The starting design is a nanobody against the preprotein translocase subunit SecB from Eubacteriales. It sits with CDR3 paired along a target strand and CDR2 beside a helix and the end of the target chain.

Target: MIDLEKTMVREIKYVNKLGDNATINLESSIKYDSNYNKKEQQSLGKVFLKVGDEDGKKDFYLSIEFHGVFHVDEDLEADVVSNETYKLLYPHLQAYVSSVTALSGIPPLRLPSFQ

Starting nanobody: QVQLQESGGGLVQAGGSLRLSCAASGGNFFLPVMGWFRQAPGKEREFVAASRWNGGKTYYADSVRGRFTISRDNAKNTVYLEMNSLKPEDTAVYYCAADKWVNTNGFTITDETFWGQGTQVTVSS

The predicted pose of the binder on its target:
Amino acid sequence: MIDLEKTMVREIKYVNKLGDNATINLESSIKYDSNYNKKEQQSLGKVFLKVGDEDGKKDFYLSIEFHGVFHVDEDLEADVVSNETYKLLYPHLQAYVSSVTALSGIPPLRLPSFQ
Amino acid sequence: QVQLQESGGGLVQAGGSLRLSCAASGGNFFLPVMGWFRQAPGKEREFVAASRWNGGKTYYADSVRGRFTISRDNAKNTVYLEMNSLKPEDTAVYYCAADKWVNTNGFTITDETFWGQGTQVTVSS
Repeated sequence: MIDLEKTMVREIKYVNKLGDNATINLESSIKYDSNYNKKEQQSLGKVFLKVGDEDGKKDFYLSIEFHGVFHVDEDLEADVVSNETYKLLYPHLQAYVSSVTALSGIPPLRLPSFQ
Repeated sequence: QVQLQESGGGLVQAGGSLRLSCAASGGNFFLPVMGWFRQAPGKEREFVAASRWNGGKTYYADSVRGRFTISRDNAKNTVYLEMNSLKPEDTAVYYCAADKWVNTNGFTITDETFWGQGTQVTVSS
């Protein structure tokens, strides 16, 4: 059993300089780090998301470092824990991004599956 | 640190087949994307194929689509490239690559990309 106990946004950078009728294609990339402590039955998952171009050539940029703390009460291998915790954490990141972009006055950004 | 070791290269006649393997080692890395690039003499390194972890999407360069098949054994942290109907134009050093970053467009090289040493594939006419 793997339970998500806590989520936390550690850092967010957001720039929205899009014009009223802008149409853009945004590249997105994601990195996931999982630190599993089998003895303590705990895993820390870190999702790093980048949308757009941080170098300022684009009128839109979003970057997030998003954490999840998990309880792991099974005897699992680290790569299994990494994959399962990512699956549990990712929908929370999707919801957060959708909310942040919607509140900034644009249609909610729906992150694709990166599986 | 992640280390990538290729094997399976060699000399083969046109129309023949080869299977490349790349094993990842060196820690508890979640490697969401692994793939293959190649570099012919005097050319830039070019994308060949990529596979996402856990049975995810596969991607192929147009020049190899239908002839090459990428597969992945997550239990062994190993990616395979089955190359069929080989052509002299496929002659190159083939590099295994892996990255913790997953891009919506497949495999994008980053400063964090891990590279193997390369294995030579030579296709004689």

Numbering is sequential along each chain, not by an antibody scheme. In CDR3, V102 and T104 make backbone hydrogen bonds with target I30 and S28, while W101 lies across target S29, I30, K31, F48 and K50. Binder K100 and E112 form salt bridges with target D33 and K31, respectively. In CDR2, R52 meets target F114 and Q115, and W53 rests on target N83. All structures and binding effects here are computed from a prediction model's assessment of the interface, not measured.

## Trial 1: T108→R

T108→R outperforms the starting design in silico. This CDR3 threonine has no lasting contact, whereas the longer, positive arginine reaches target E27 and forms a salt bridge. Binder N103 also gains a hydrogen bond to that glutamate, so the benefit probably comes from engaging it more fully. This variant becomes the template, the best design so far, on which further mutations are made.

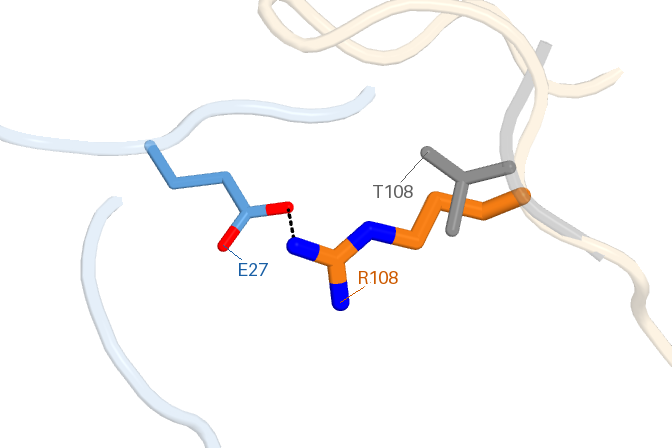
T108→R beside target E27, with the old side chain gray, the new one orange and target residues blue. Only one of the repeated predictions is pictured each time, with dashes for its possible hydrogen bonds; the discussion ignores those that don't recur across predictions.

## Trial 2: R52→I and T104→V

Together, R52→I and T104→V give a far poorer predicted binder. In the template, R52 only grazes target S113 to Q115, while T104 hydrogen bonds to the backbone of target S28. Valine keeps threonine's shape but lacks its hydroxyl, a plausible cost. The variant cannot be placed reliably, however, and neither mutation can be singled out.

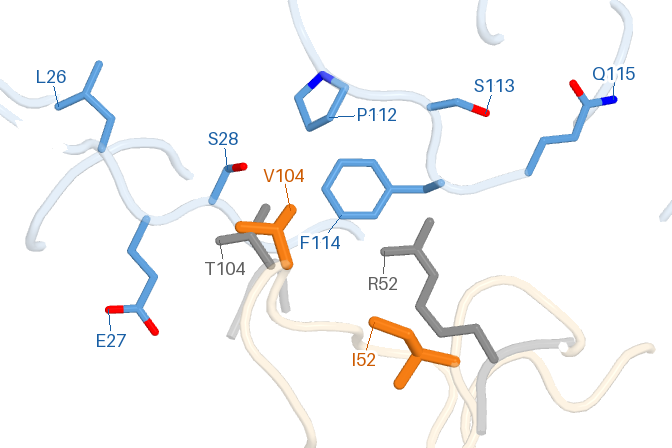
T104→V and R52→I laid onto the earlier pose, with target L26 to S28 and P112 to Q115.

## Trial 3: N54→F and V102→M

With N54→F and V102→M, the modelled interface deteriorates sharply. Binder N54 hydrogen bonds to the backbone of target Q115, which a phenylalanine side chain cannot do. V102 pairs with target I30 and touches target F114, where methionine would add length. No trustworthy pose emerges, so the cause stays open.

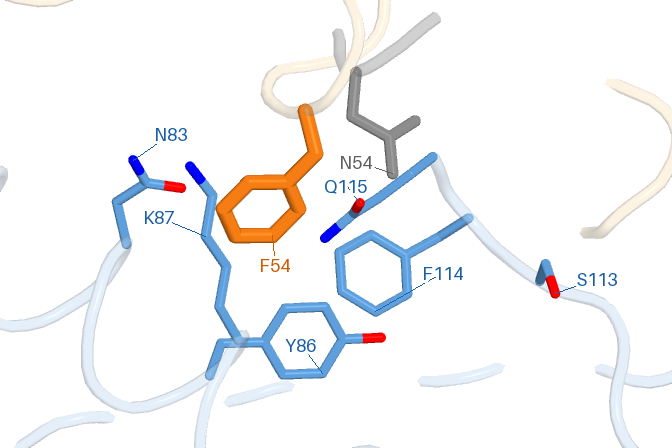
N54→F near target N83, Y86, K87 and Q115.

## Trial 4: N54→Y and R108→P

The pair N54→Y and R108→P comes out far behind in the prediction. Tyrosine still leans on target Q115 but loses asparagine's hydrogen bond. Proline gives up the salt bridge to target E27 and may also constrain CDR3. Either loss could contribute.

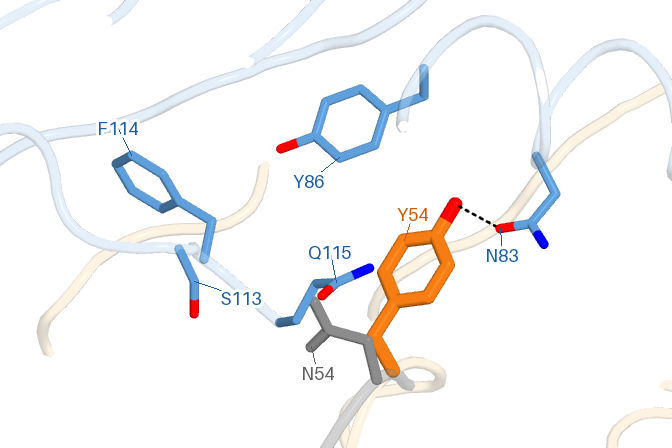
N54→Y with target N83, Y86 and S113 to Q115.

## Trial 5: R52→L and N103→L

R52→L with N103→L is far inferior by the score. Binder R52 makes only glancing contact, but N103 hydrogen bonds to target E27 and S29, polar partners that a leucine side chain cannot satisfy. That explanation is tentative, since two residues change and the variant's placement is uncertain.

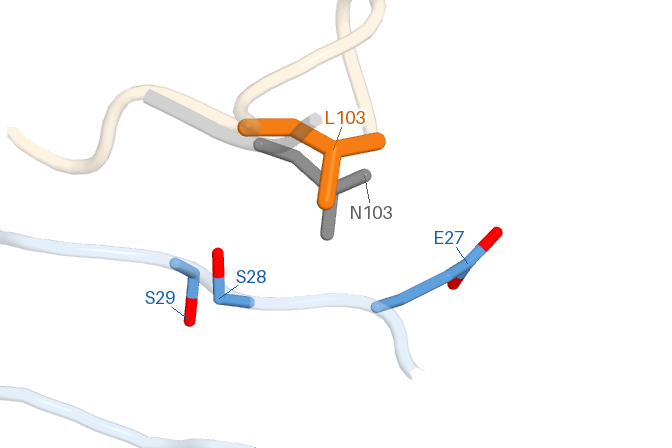
N103→L beside target E27, S28 and S29.

## Trial 6: W53→K and N54→F

Combining W53→K and N54→F makes a better predicted binder. At position 53, tryptophan's contact with target N83 and K87 gives way to a hydrogen bond from lysine to N83. Position 54 trades its bond to target Q115 for a ring lying against target N83, Y86 and K87. CDR2 thus keeps an aromatic group on the helix, perhaps better placed, although binder K100 loses its bridge to target D33. Both mutations enter the template, with their separate contributions unknown.

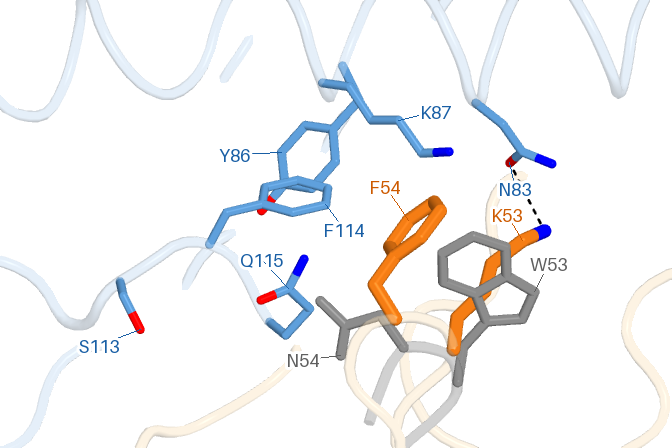
W53→K and N54→F with target N83, Y86, K87 and S113 to Q115.

## Trial 7: V33→T

V33→T underperforms heavily in silico. Neither side chain at this CDR1 position holds a target contact. Elsewhere, binder F54 leaves target N83 and K87, while binder R52, G55 and K100 gain polar contacts with target S113, Q115 and D33. The new hydroxyl may alter how the loops sit, but these mixed changes do not clearly explain the drop.

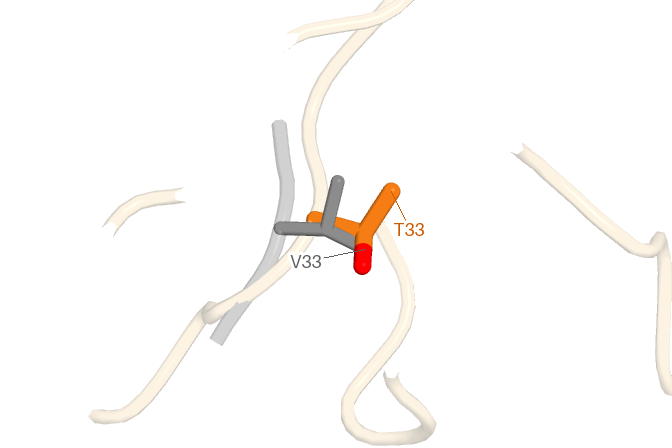
V33→T, with no target residue near enough to draw.

## Trial 8: K53→R

K53→R is inferior to the template by the score. Lysine hydrogen bonds to target N83, whereas arginine finds no stable partner. The charge is unchanged, so the shape and reach of the side chain seem to matter here.

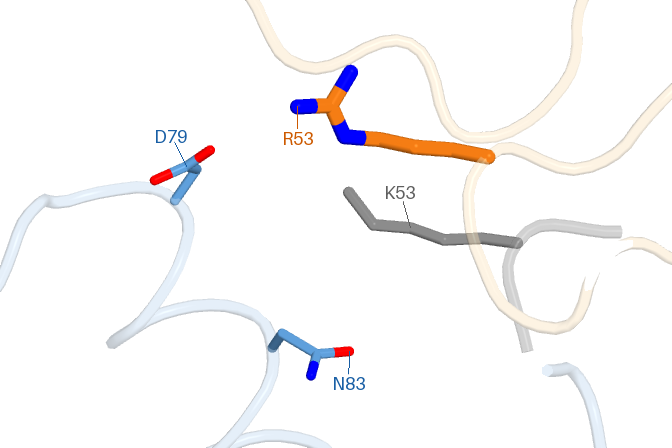
K53→R near target D79 and N83.

## Trial 9: E112→R

The modelled interface deteriorates greatly with E112→R. This CDR3 glutamate forms a salt bridge with target K31, and arginine puts a positive charge beside that same lysine. Turning attraction into repulsion is the likely cause.

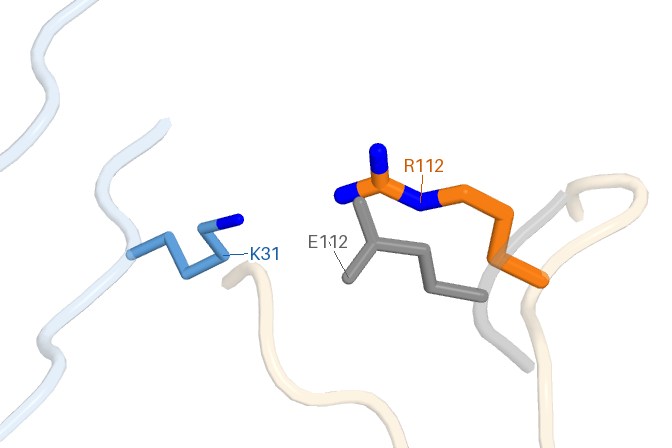
E112→R beside target K31.

## Trial 10: N103→D

N103→D yields a much poorer predicted binder. Asparagine hydrogen bonds to target E27 and S29, while aspartate merely brushes target S28 and S29. Although similar in size, aspartate lacks the amide's hydrogen bond donor and brings negative charge toward a glutamate, which probably explains the poor fit.

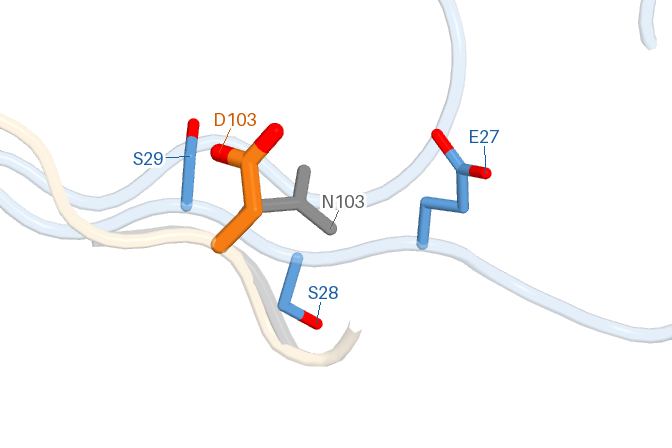
N103→D with target E27, S28 and S29.

## Trial 11: R52→Y

R52→Y comes out behind in the prediction. In this template, arginine rests against target Q115, and tyrosine keeps no regular contact. A long, flexible side chain may follow the end of the target chain more easily than a rigid ring.

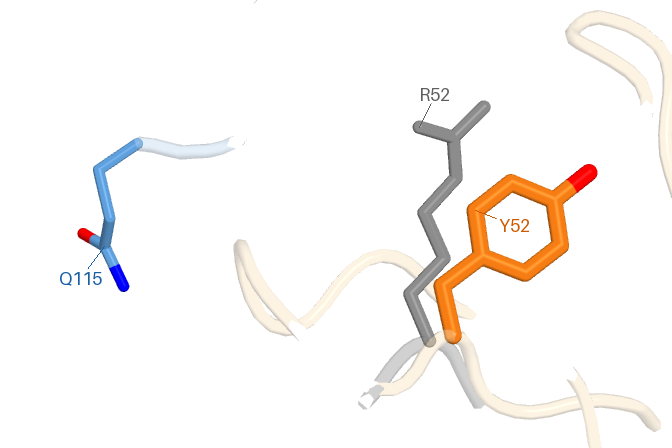
R52→Y near target Q115.

## Trial 12: F54→Y and R108→I

F54→Y plus R108→I underperforms by a wide margin in silico. Tyrosine hydrogen bonds to target N83 and touches target K87 and Q115, but leaves target Y86. Isoleucine only skims target E27, ending that salt bridge, though binder K100 regains its own with target D33. Given trial 1, losing R108 is a reasonable suspect, but it is not isolated here.

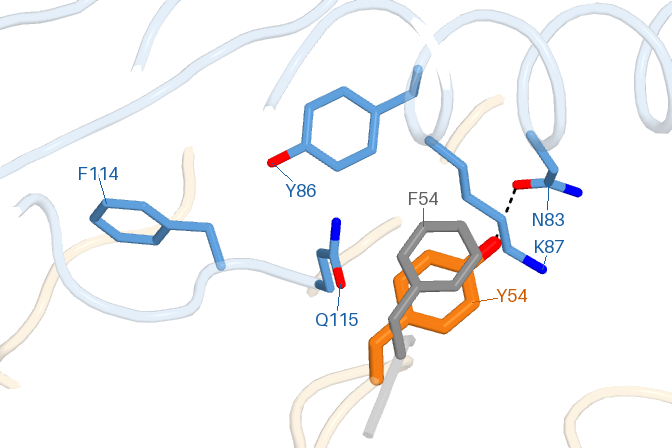
F54→Y among target N83, Y86, K87, F114 and Q115.

## Trial 13: V102→A

V102→A comes out about level in the prediction. Both residues make the backbone hydrogen bond to target I30, which suggests that the main chain does most of the work at this position. The template keeps valine.

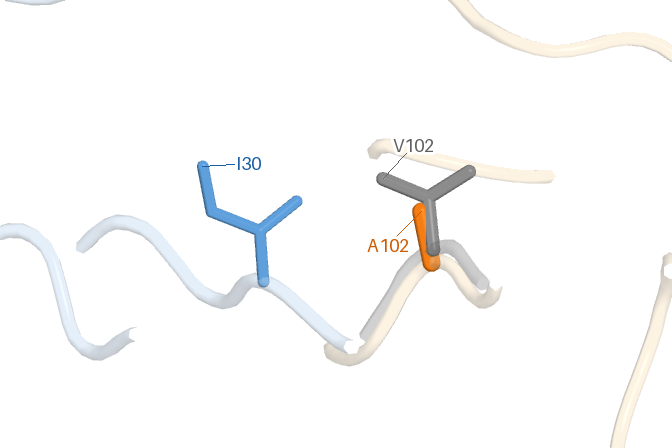
V102→A beside target I30.

## Trial 14: K100→R and N105→A

With K100→R and N105→A, the modelled interface improves. Like lysine, R100 lies against target K31, but it also forms a salt bridge with target D33, which may outweigh the nearby like charge. Alanine gives up the hydrogen bond from N105 to target E27, a residue still engaged by binder N103 and R108. Neither mutation is tested alone, and both join the template.

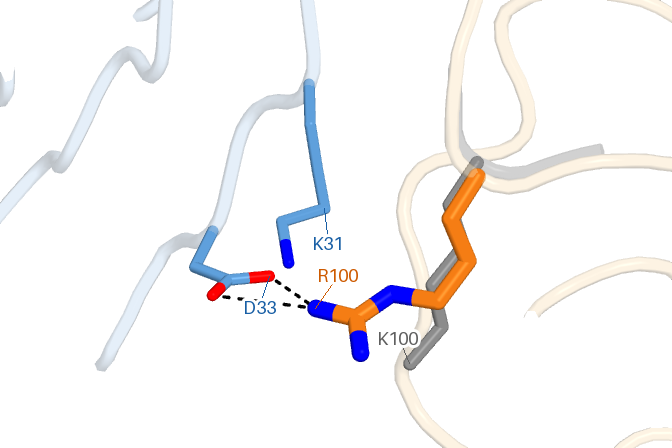
K100→R with target K31 and D33.

## Trial 15: V102→M

V102→M is roughly equivalent by the score. Methionine preserves both the backbone bond to target I30 and the contact with target F114, and valine stays in the template. The same mutation accompanied N54→F in the steep decline of trial 3, yet the two coexist here, so their effect apparently depends on the surrounding sequence.

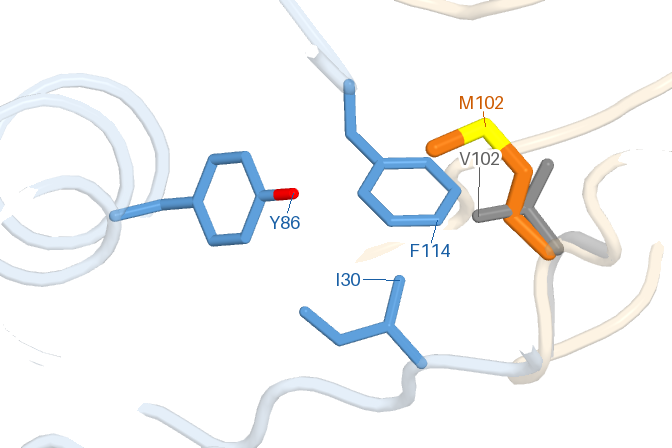
V102→M near target I30, Y86 and F114.

## Trial 16: R100→K and R108→T

The reversions R100→K and R108→T produce a far poorer predicted binder. Lysine stays against target K31 without bridging to target D33. Threonine loses the bridge to target E27, and binder N103 lets go of that glutamate too. This mirrors trial 1 and suggests that R108 helps position N103, though the drop cannot be divided between the mutations.

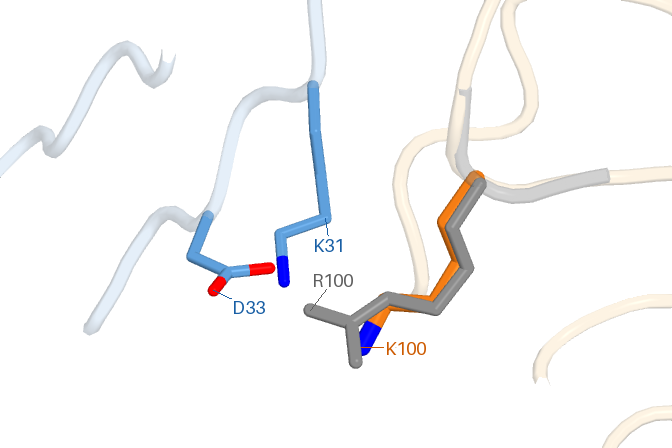
R100→K with target K31 and D33.

## Trial 17: R52→V and A105→L

R52→V with A105→L falls far behind in the prediction. Here R52 hydrogen bonds to the backbone of target S113 and lies against target F114, and the short valine does neither. Leucine makes fuller contact with target E27 than alanine does, but sets a nonpolar group against a charged residue. Both changes could be costly.

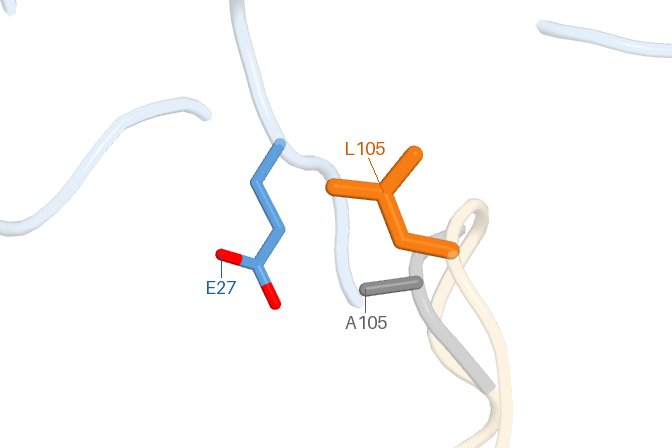
A105→L beside target E27.

## The final design and what the target favors

The best design is the template from trial 14, carrying W53→K, N54→F, K100→R, N105→A and T108→R. It far outperforms the start in silico, and its interface is predicted with confidence.

Final nanobody: QVQLQESGGGLVQAGGSLRLSCAASGGNFFLPVMGWFRQAPGKEREFVAASRKFGGKTYYADSVRGRFTISRDNAKNTVYLEMNSLKPEDTAVYYCAADRWVNTAGFRITDETFWGQGTQVTVSS

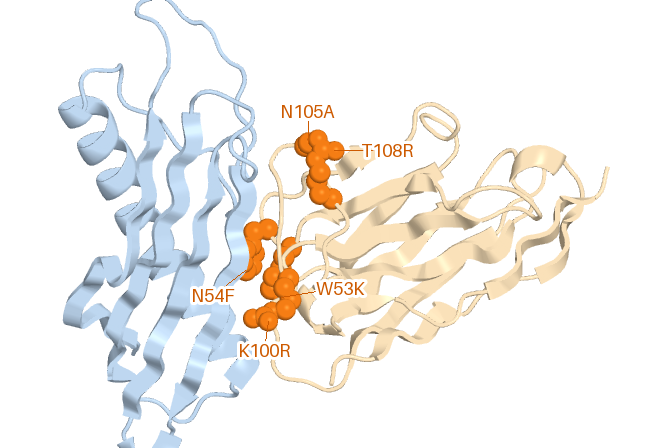
The final complex, with the target pale blue, the binder pale orange and side chains that differ from the start as orange spheres.

The predictions favor a CDR3 that pairs with target I30 and S28 through the backbones of V102 and T104. Position 102 tolerates alanine or methionine in the later templates, and W101 covers a broad patch, though it is never varied. Around this pairing, they favor complementary polar groups: R108 and the N103 amide for target E27, an acidic residue at 112 for target K31, and probably R100 for target D33.

In CDR2, the preferred arrangement has R52 at the end of the target chain and the F54 ring against the helix at target N83, Y86 and K87. Lysine is favored over arginine at binder position 53, although its hydrogen bond does not persist in the final model.

The predictions argue against aspartate at binder position 103, arginine at 112, and replacing R52 or R108, though much of the evidence on those two comes from paired mutations. They also favor keeping binder V33, where even a similarly sized polar residue is costly without touching the target.